Scientist: The starting design is a nanobody against an Activator of Hsp90 ATPase homologue 1/2-like C-terminal domain-containing protein from Arenimonas malthae.

Target: MGKEVVLAAAPARVFAALVEPAQLTAFWPFTAVESSGVVGGPIVFHGEVGGEAFTDHGVIEAFEPARHFRYRYWSTNHGTEDRPENRMVVDYRLQAEGEGCRLSVTHENLLDAGRVAMMGGVWDYLLGQLRSHVESASVG

Nanobody: EVQLVESGGGLVQAGGSLRLSCAASGSISRSAFLGWYRQAPGKQRVVVASIDPDGNTDYSNSVKGRFTISRDNAKNTVYLQMNSLKPEDTAVYYCWLATLRFHDYWGQGTQVTVSS

Structure prediction before any mutation:
């Protein structure tokens, strides 16, 4: 699954929104985020749906300010064992475009073509929330 | 675990209408993306309609203007009103709920059969 959007915010502002725990919990439905901020270090996302907690256990693979953020992760709710072949990947790439940012997102190892199609719509919604957050007069 | 229960399927003549309902067992979160999918015999499962937490809707071209998705968050229910039904709408219809990051849930499916 891949998406590309142009945001009316500088790459550094978009990058901060994607990597900072306090920002992520403000516009996306995580109850907590714990991030090492270093390649090879952990990143953990906590959330809740329908009264059920979920936890995404990840390792950061790229952390290049204003340019590239990538992590590989596994969730307690995936219905799989936490093994390397079952981990999914989220990759964000940022490029300056005028006074704004071109953001490219990929979400890999989604298991089947039906899920890939469904998550396309979910990502459109998530990117809309990100846009509203980074294009507001203040962050937070 | 969120459980989804569909109802309202059945046999209908071409040109007729059906209303599908899908009840969720838990409170629908602000991140809930809801939809209807269908699978015709021998075909892949395809998106029919979706509705986001803000109420914005999207439809496949084959059903646009004939089908309407809606949600009632107080009842934890999503609906699909299907009008001007055609034989090619014959399929198993699945309710779907997704959150951020693939926490998704499927209903058991309900059969819709449209006779010519």
């Amino acid at each position: 699954m891949g998406k590309e959007v142009v945001l009316a915010a500088a790459p550094a502002r978009v990058f901060a929104a994607l990597v900072e725990p306090a920002q992520l919990t403000a516009f996306w439905p995580f109850t907590a985020v714990e991030s090492s901020g270093v390649v090879g270090g952990p990143i953990v996302f906590h959330g809740e749906v329908g009264g059920e907690a979920f936890t995404d256990h990840g390792v950061i693979e790229a952390f290049e300010p204003a340019r590239h953020f990538r992590y590989r992760y596994w969730s307690t709710n995936h219905g799989t064992e936490d093994r390397p072949e079952n981990r999914m990947v989220v990759d964000y790439r940022l490029q300056a475009e005028g006074e704004g940012c071109r953001l490219s997102v990929t979400h890999e190892n989604l298991l089947d073509a039906g899920r890939v199609a469904m998550m396309g719509g979910v990502w459109d919604y998530l990117l809309g929330q990100l846009r509203s957050h980074v294009e507001s007069a203040s962050v937070g | 675990e969120v459980q989804l229960v569909e109802s309202g399927g059945g046999l209908v003549q071409a040109g007729g209408s059906l209303r599908l309902s899908c009840a969720a067992s838990g409170s629908i979160s602000r991140s809930a993306f809801l939809g209807w999918y269908r699978q015709a015999p021998g075909k892949q499962r395809v998106v029919v309609a979706s509705i986001d937490p803000d109420g914005n809707t999207d439809y496949s071209n084959s059903v646009k203007g004939r089908f309407t998705i809606s949600r009632d968050n107080a009842k934890n229910t999503v609906y699909l009103q299907m009008n001007s039904l055609k034989p090619e709408d014959t399929a198993v219809y699945y309710c779907w709920l997704a959150t951020l990051r693939f926490h998704d849930y499927w209903g058991q499916g309900t059969q819709v059969t449209v006779s010519s």

How does it sit?

Colleague: Every structure and binding outcome here is computed, not measured. Numbering is sequential along each chain, without an antibody scheme. The binder's CDR3 makes most contacts: Leu100 touches target Pro29 and Leu126, Arg101 forms a salt bridge with target Asp56, Phe102 meets target His107 and Met119, His103 hydrogen-bonds to target Ser75, and Asp104 pairs with target Arg115. CDR1, CDR2 and the framework rest against the target's helical stretch around Met118, Val122 and Tyr125.

Scientist: Should changing proline 53 to methionine in CDR2 and leucine 100 to glycine in CDR3 make binding worse?

Colleague: Yes, it is predicted to be worse. Pro53 lay against target Tyr125 and Leu100 against target Pro29 and Leu126, but the variant cannot be placed reliably. Both edits add flexibility and glycine removes a hydrophobic side chain, so either could be responsible.

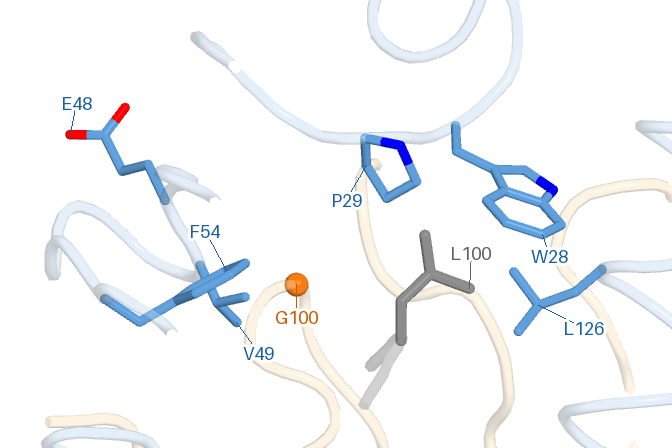
Leucine 100 to glycine, overlaid on the earlier pose near target Pro29 and Leu126, with the old side chain gray, the new residue orange and target residues blue. Only one of the repeated predictions is pictured each time, with dashes for its possible hydrogen bonds; some don't hold up in repeat predictions, and the text doesn't count them.

Scientist: Do serine 27 to aspartate in CDR1 and aspartate 52 to alanine in CDR2 weaken the interaction?

Colleague: No, the predicted interaction is essentially unaffected. Position 27 goes from grazing target Gly50 to a backbone hydrogen bond with it, which needs no particular side chain. Ala52 still touches target Tyr125, suggesting the carboxylate is dispensable. The starting design remains the current lead.

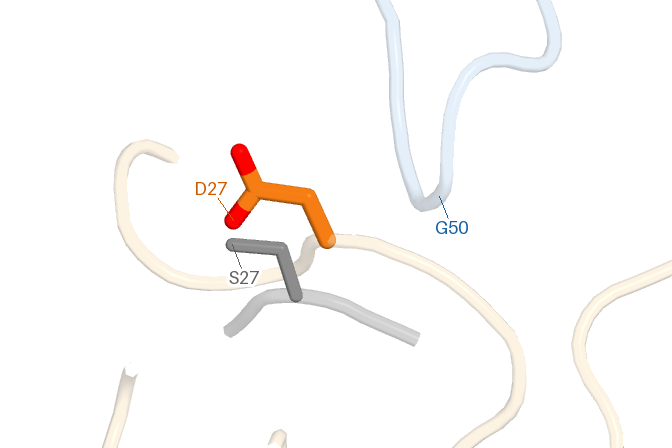
Serine 27 to aspartate, beside target Gly50.

Scientist: Do aspartate 52 to phenylalanine and, in CDR3, histidine 103 to lysine leave the target bound more firmly?

Colleague: No, less firmly in the prediction, and without a dependable pose. Phenylalanine may crowd target Tyr125, or lysine may fail to replace the histidine's fit against target Phe54, Ser75 and Asn77.

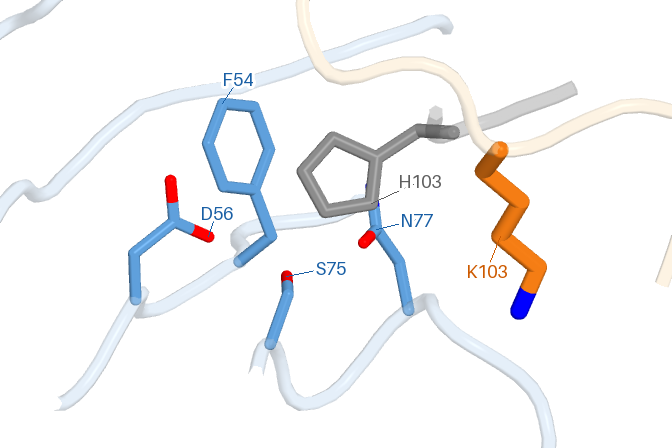
Histidine 103 to lysine, with target Phe54, Asp56, Ser75 and Asn77.

Scientist: What are leucine 100 to arginine and arginine 101 to proline likely to do?

Colleague: Likely nothing to predicted binding, so the current lead stands. The positions roughly trade jobs: Arg100 takes over the salt bridge to target Asp56, while Pro101 meets target Trp123 and Leu126, supplying hydrophobic contact much as Leu100 did.

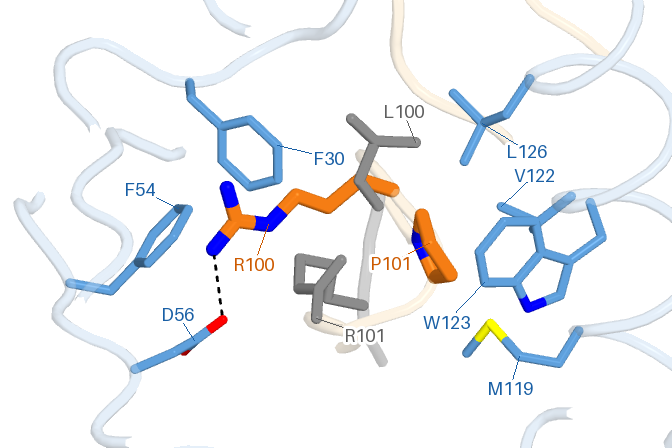
Leucine 100 to arginine and arginine 101 to proline, with target Phe30, Asp56, Trp123 and Leu126.

Scientist: Good or bad for binding: aspartate 54 to leucine in CDR2, with leucine 100 to tryptophan?

Colleague: Bad, by prediction, with no trustworthy pose. Tryptophan may be too bulky where leucine fitted between target Pro29 and Leu126, or target Tyr125 may prefer the polar Asp54 beside it. The pair cannot be separated.

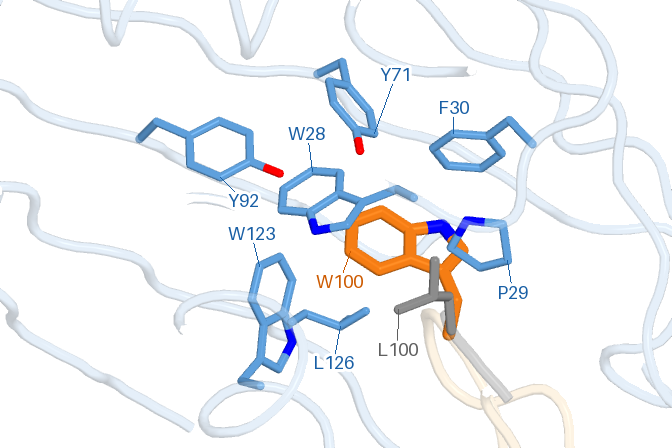
Leucine 100 to tryptophan, among target Trp28, Pro29, Trp123 and Leu126.

Scientist: Beneficial, detrimental or neutral: alanine 98 to valine and leucine 100 to tyrosine, both in CDR3?

Colleague: Predicted beneficial, and this becomes the current lead. Ala98 only brushed target Met119 and Val122, whereas the larger valine settles against target Met118. Tyr100 keeps the leucine's contacts, adds target Phe30 and Phe54, and hydrogen-bonds to the backbone of target Pro29. Either edit could help by covering more hydrophobic surface.

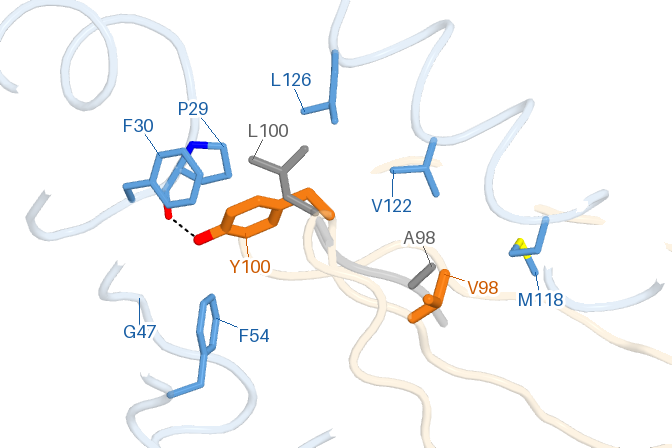
Alanine 98 to valine and leucine 100 to tyrosine, with target Pro29, Phe30, Phe54 and Met118.

Scientist: Should proline 53 to glycine, with leucine 97 to alanine in CDR3, bind worse than the current lead?

Colleague: Yes, far worse in the prediction, and no convincing pose emerges. Pro53 touched target Tyr125, while Leu97 hardly reached target Val49. Glycine may loosen CDR2, and alanine may undercut CDR3's support.

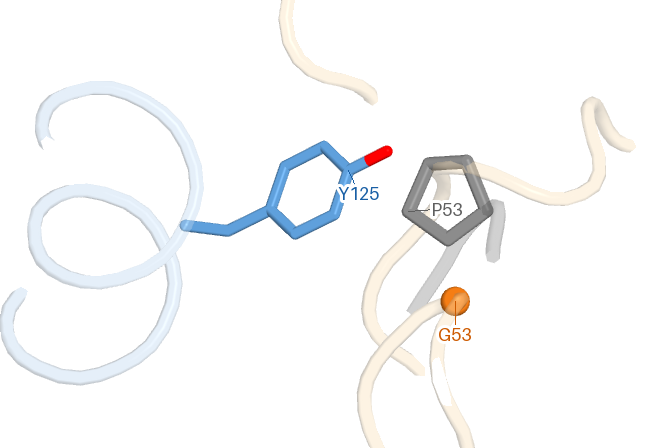
Proline 53 to glycine, beside target Tyr125.

Scientist: Do phenylalanine 33 to leucine in CDR1 and tyrosine 100 to leucine weaken the interaction?

Colleague: No, the modelled interaction tightens, and both edits carry forward. Position 33 shifts from target Val122 and Tyr125 to Gly121 and Val122. Leu100 gives up the tyrosine's hydrogen bond and lies against target Pro29, Tyr125 and Leu126. Binder Val98 also reaches target Val122, so smaller side chains may let the helix nest more closely. With Leu100 restored, the gain over the start belongs to Leu33 and Val98 jointly.

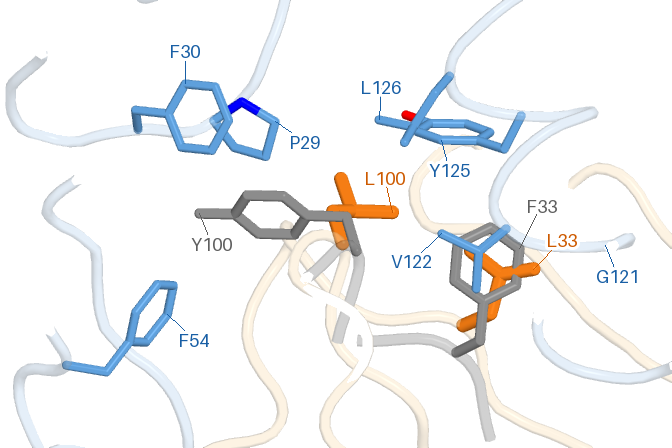
Phenylalanine 33 to leucine and tyrosine 100 to leucine, with target Pro29, Gly121, Val122 and Tyr125.

Scientist: Does arginine 101 to threonine leave the target bound more firmly?

Colleague: Yes, more firmly by prediction, making it the current lead. Arginine had a salt bridge to target Asp56, a hydrogen bond to Tyr71 and several aromatic neighbours. Threonine simply touches target Pro29, Phe30 and Phe54. Meanwhile, target Trp28 gains a hydrogen bond with the binder's Leu100 backbone and contact with its Phe102. The shorter side chain probably lets the loop seat better.

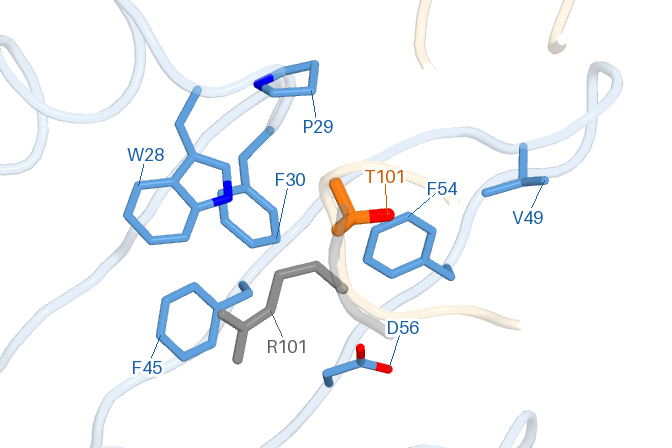
Arginine 101 to threonine, with target Trp28, Pro29, Phe30, Phe54 and Asp56.

Scientist: What are histidine 103 to tyrosine and aspartate 104 to proline likely to do in CDR3?

Colleague: Likely diminish predicted binding, and greatly. Tyr103 touches target Asn77 and His78 but lacks the histidine's hydrogen bonds to target Asp56 and Ser75. Pro104 loses the salt bridge to target Arg115 and the backbone hydrogen bond to Asn77. The loop's contacts with target Trp28 also vanish, suggesting these polar anchors help position it.

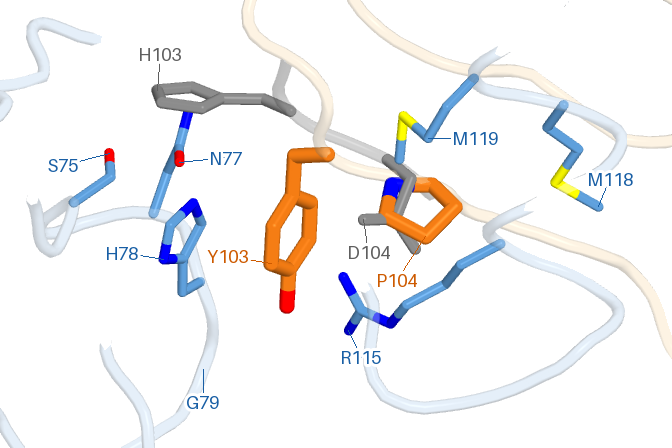
Histidine 103 to tyrosine and aspartate 104 to proline, with target Ser75, Asn77, His78 and Arg115.

Scientist: Good or bad: threonine 101 to phenylalanine, with phenylalanine 102 to glutamine?

Colleague: Very bad, according to the prediction. Phe102 filled a largely hydrophobic pocket including target Trp28, Met119, Val122, Trp123 and Leu126. Of these, glutamine keeps only Met119, turning toward target Met88 and Leu110. Phe101 retains target Phe30 but loses Pro29 and Phe54, and the binder shifts. Added bulk at 101 and polarity at 102 are both plausible causes.

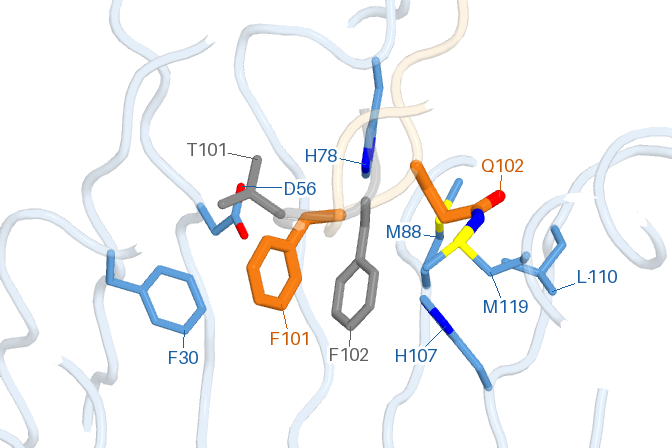
Threonine 101 to phenylalanine and phenylalanine 102 to glutamine, with target Phe30, His78, Met88, Leu110 and Met119.

Scientist: Which label fits phenylalanine 102 to methionine with histidine 103 to lysine: beneficial, detrimental or neutral?

Colleague: Predicted to be strongly detrimental. Methionine stays in the pocket but misses target Trp28 and Leu126. Lysine keeps only target Phe54, losing the histidine's hydrogen bonds. Flexible chains seem poor substitutes for these rings, though their separate costs are unknown.

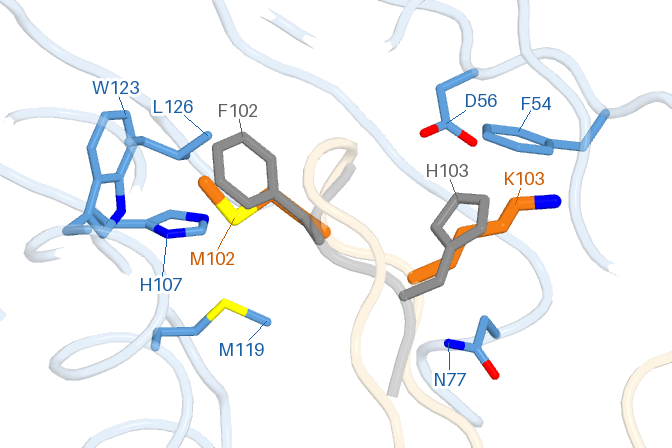
Phenylalanine 102 to methionine and histidine 103 to lysine, with target Phe54, Asp56, Trp123 and Leu126.

Scientist: Should leucine 34 to alanine in CDR1 bind worse than the current lead?

Colleague: No, it is expected to bind about the same. Neither residue makes lasting contact with the target, and the current lead keeps its leucine.

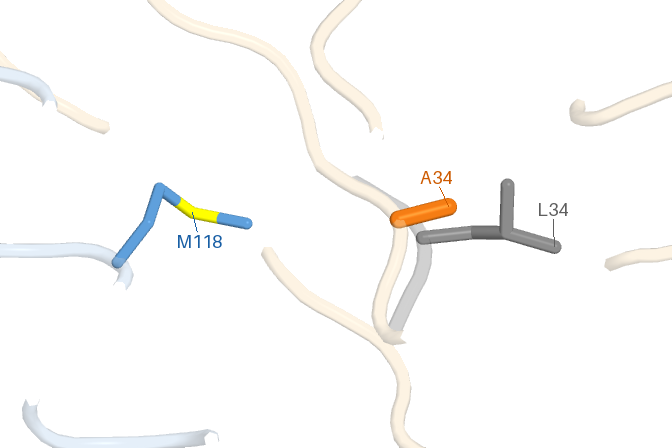
Leucine 34 to alanine, shown with target Met118.

Scientist: Do serine 31 to asparagine in CDR1 and tryptophan 96 to lysine at the base of CDR3 weaken the interaction?

Colleague: No, it is predicted to tighten, and both edits join the current lead. Asn31 reaches target Pro29, which serine no longer held. Lys96 preserves the tryptophan's contact with target Met118 and hydrogen-bonds to the backbone of target Gly114. Lysine's hydrocarbon stem and polar tip plausibly suit that spot, but the credit cannot be divided.

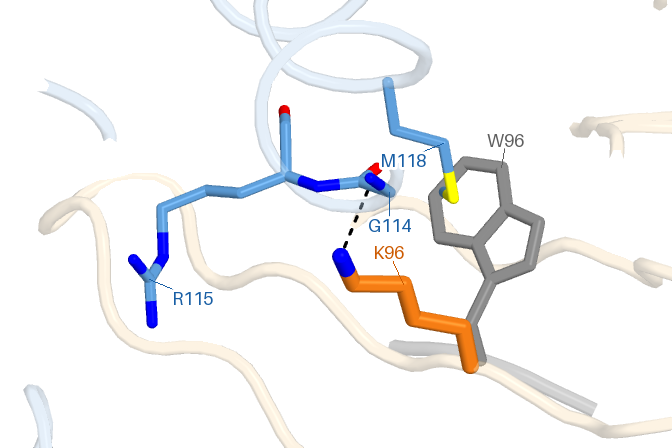
Tryptophan 96 to lysine, with target Gly114, Arg115 and Met118.

Scientist: Does threonine 101 to arginine leave the target bound more firmly?

Colleague: No, much less firmly in the prediction. The salt bridge to target Asp56 and hydrogen bond to Tyr71 return, but position 101 loses target Pro29, and binder Leu100 and Phe102 lose their hold on target Trp28. This mirrors the earlier single edit, suggesting that the loop's fit outweighs that salt bridge.

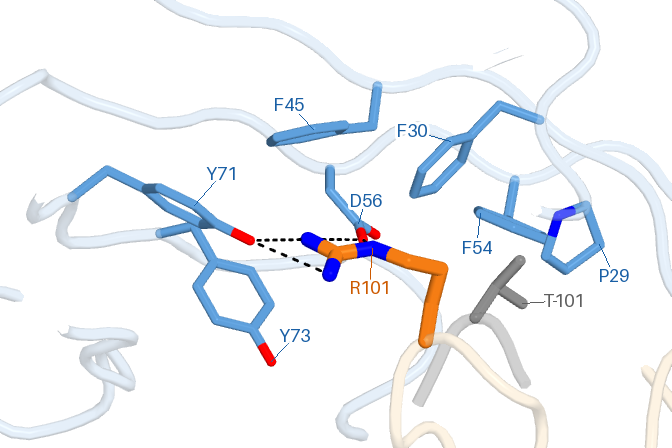
Threonine 101 to arginine, with target Pro29, Phe30, Phe54, Asp56 and Tyr71.

Scientist: Which design is best overall?

Colleague: The one carrying Asn31, Leu33, Lys96, Val98 and Thr101. It is predicted to bind far better than the start, with a confidently modelled interface.

Final sequence: EVQLVESGGGLVQAGGSLRLSCAASGSISRNALLGWYRQAPGKQRVVVASIDPDGNTDYSNSVKGRFTISRDNAKNTVYLQMNSLKPEDTAVYYCKLVTLTFHDYWGQGTQVTVSS

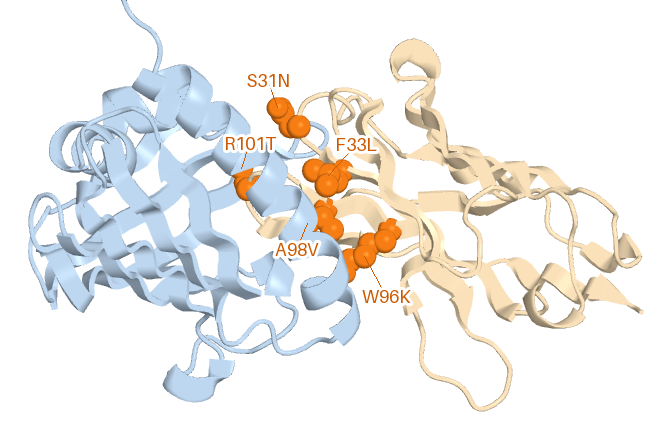
The final complex, with the target pale blue, the binder pale orange and side chains that differ from the start as orange spheres.

Scientist: What does this target want from a binder?

Colleague: The predictions favor a closely seated CDR3: leucine at 100 against target Pro29 and Leu126, compact threonine at 101, and phenylalanine at 102 in the hydrophobic pocket. His103 and Asp104 supply polar anchors to target Asp56, Ser75, Asn77 and Arg115. Along the target helix, they favor modest aliphatic side chains at 33 and 98, lysine at 96 reaching Gly114, and Pro53 and Asp54 beside Tyr125.

The best-supported thing to avoid is arginine at 101, despite its salt bridge. Replacing Pro53, Asp54, Phe102, His103 or Asp104 also looks risky, although each of those warnings comes from paired edits.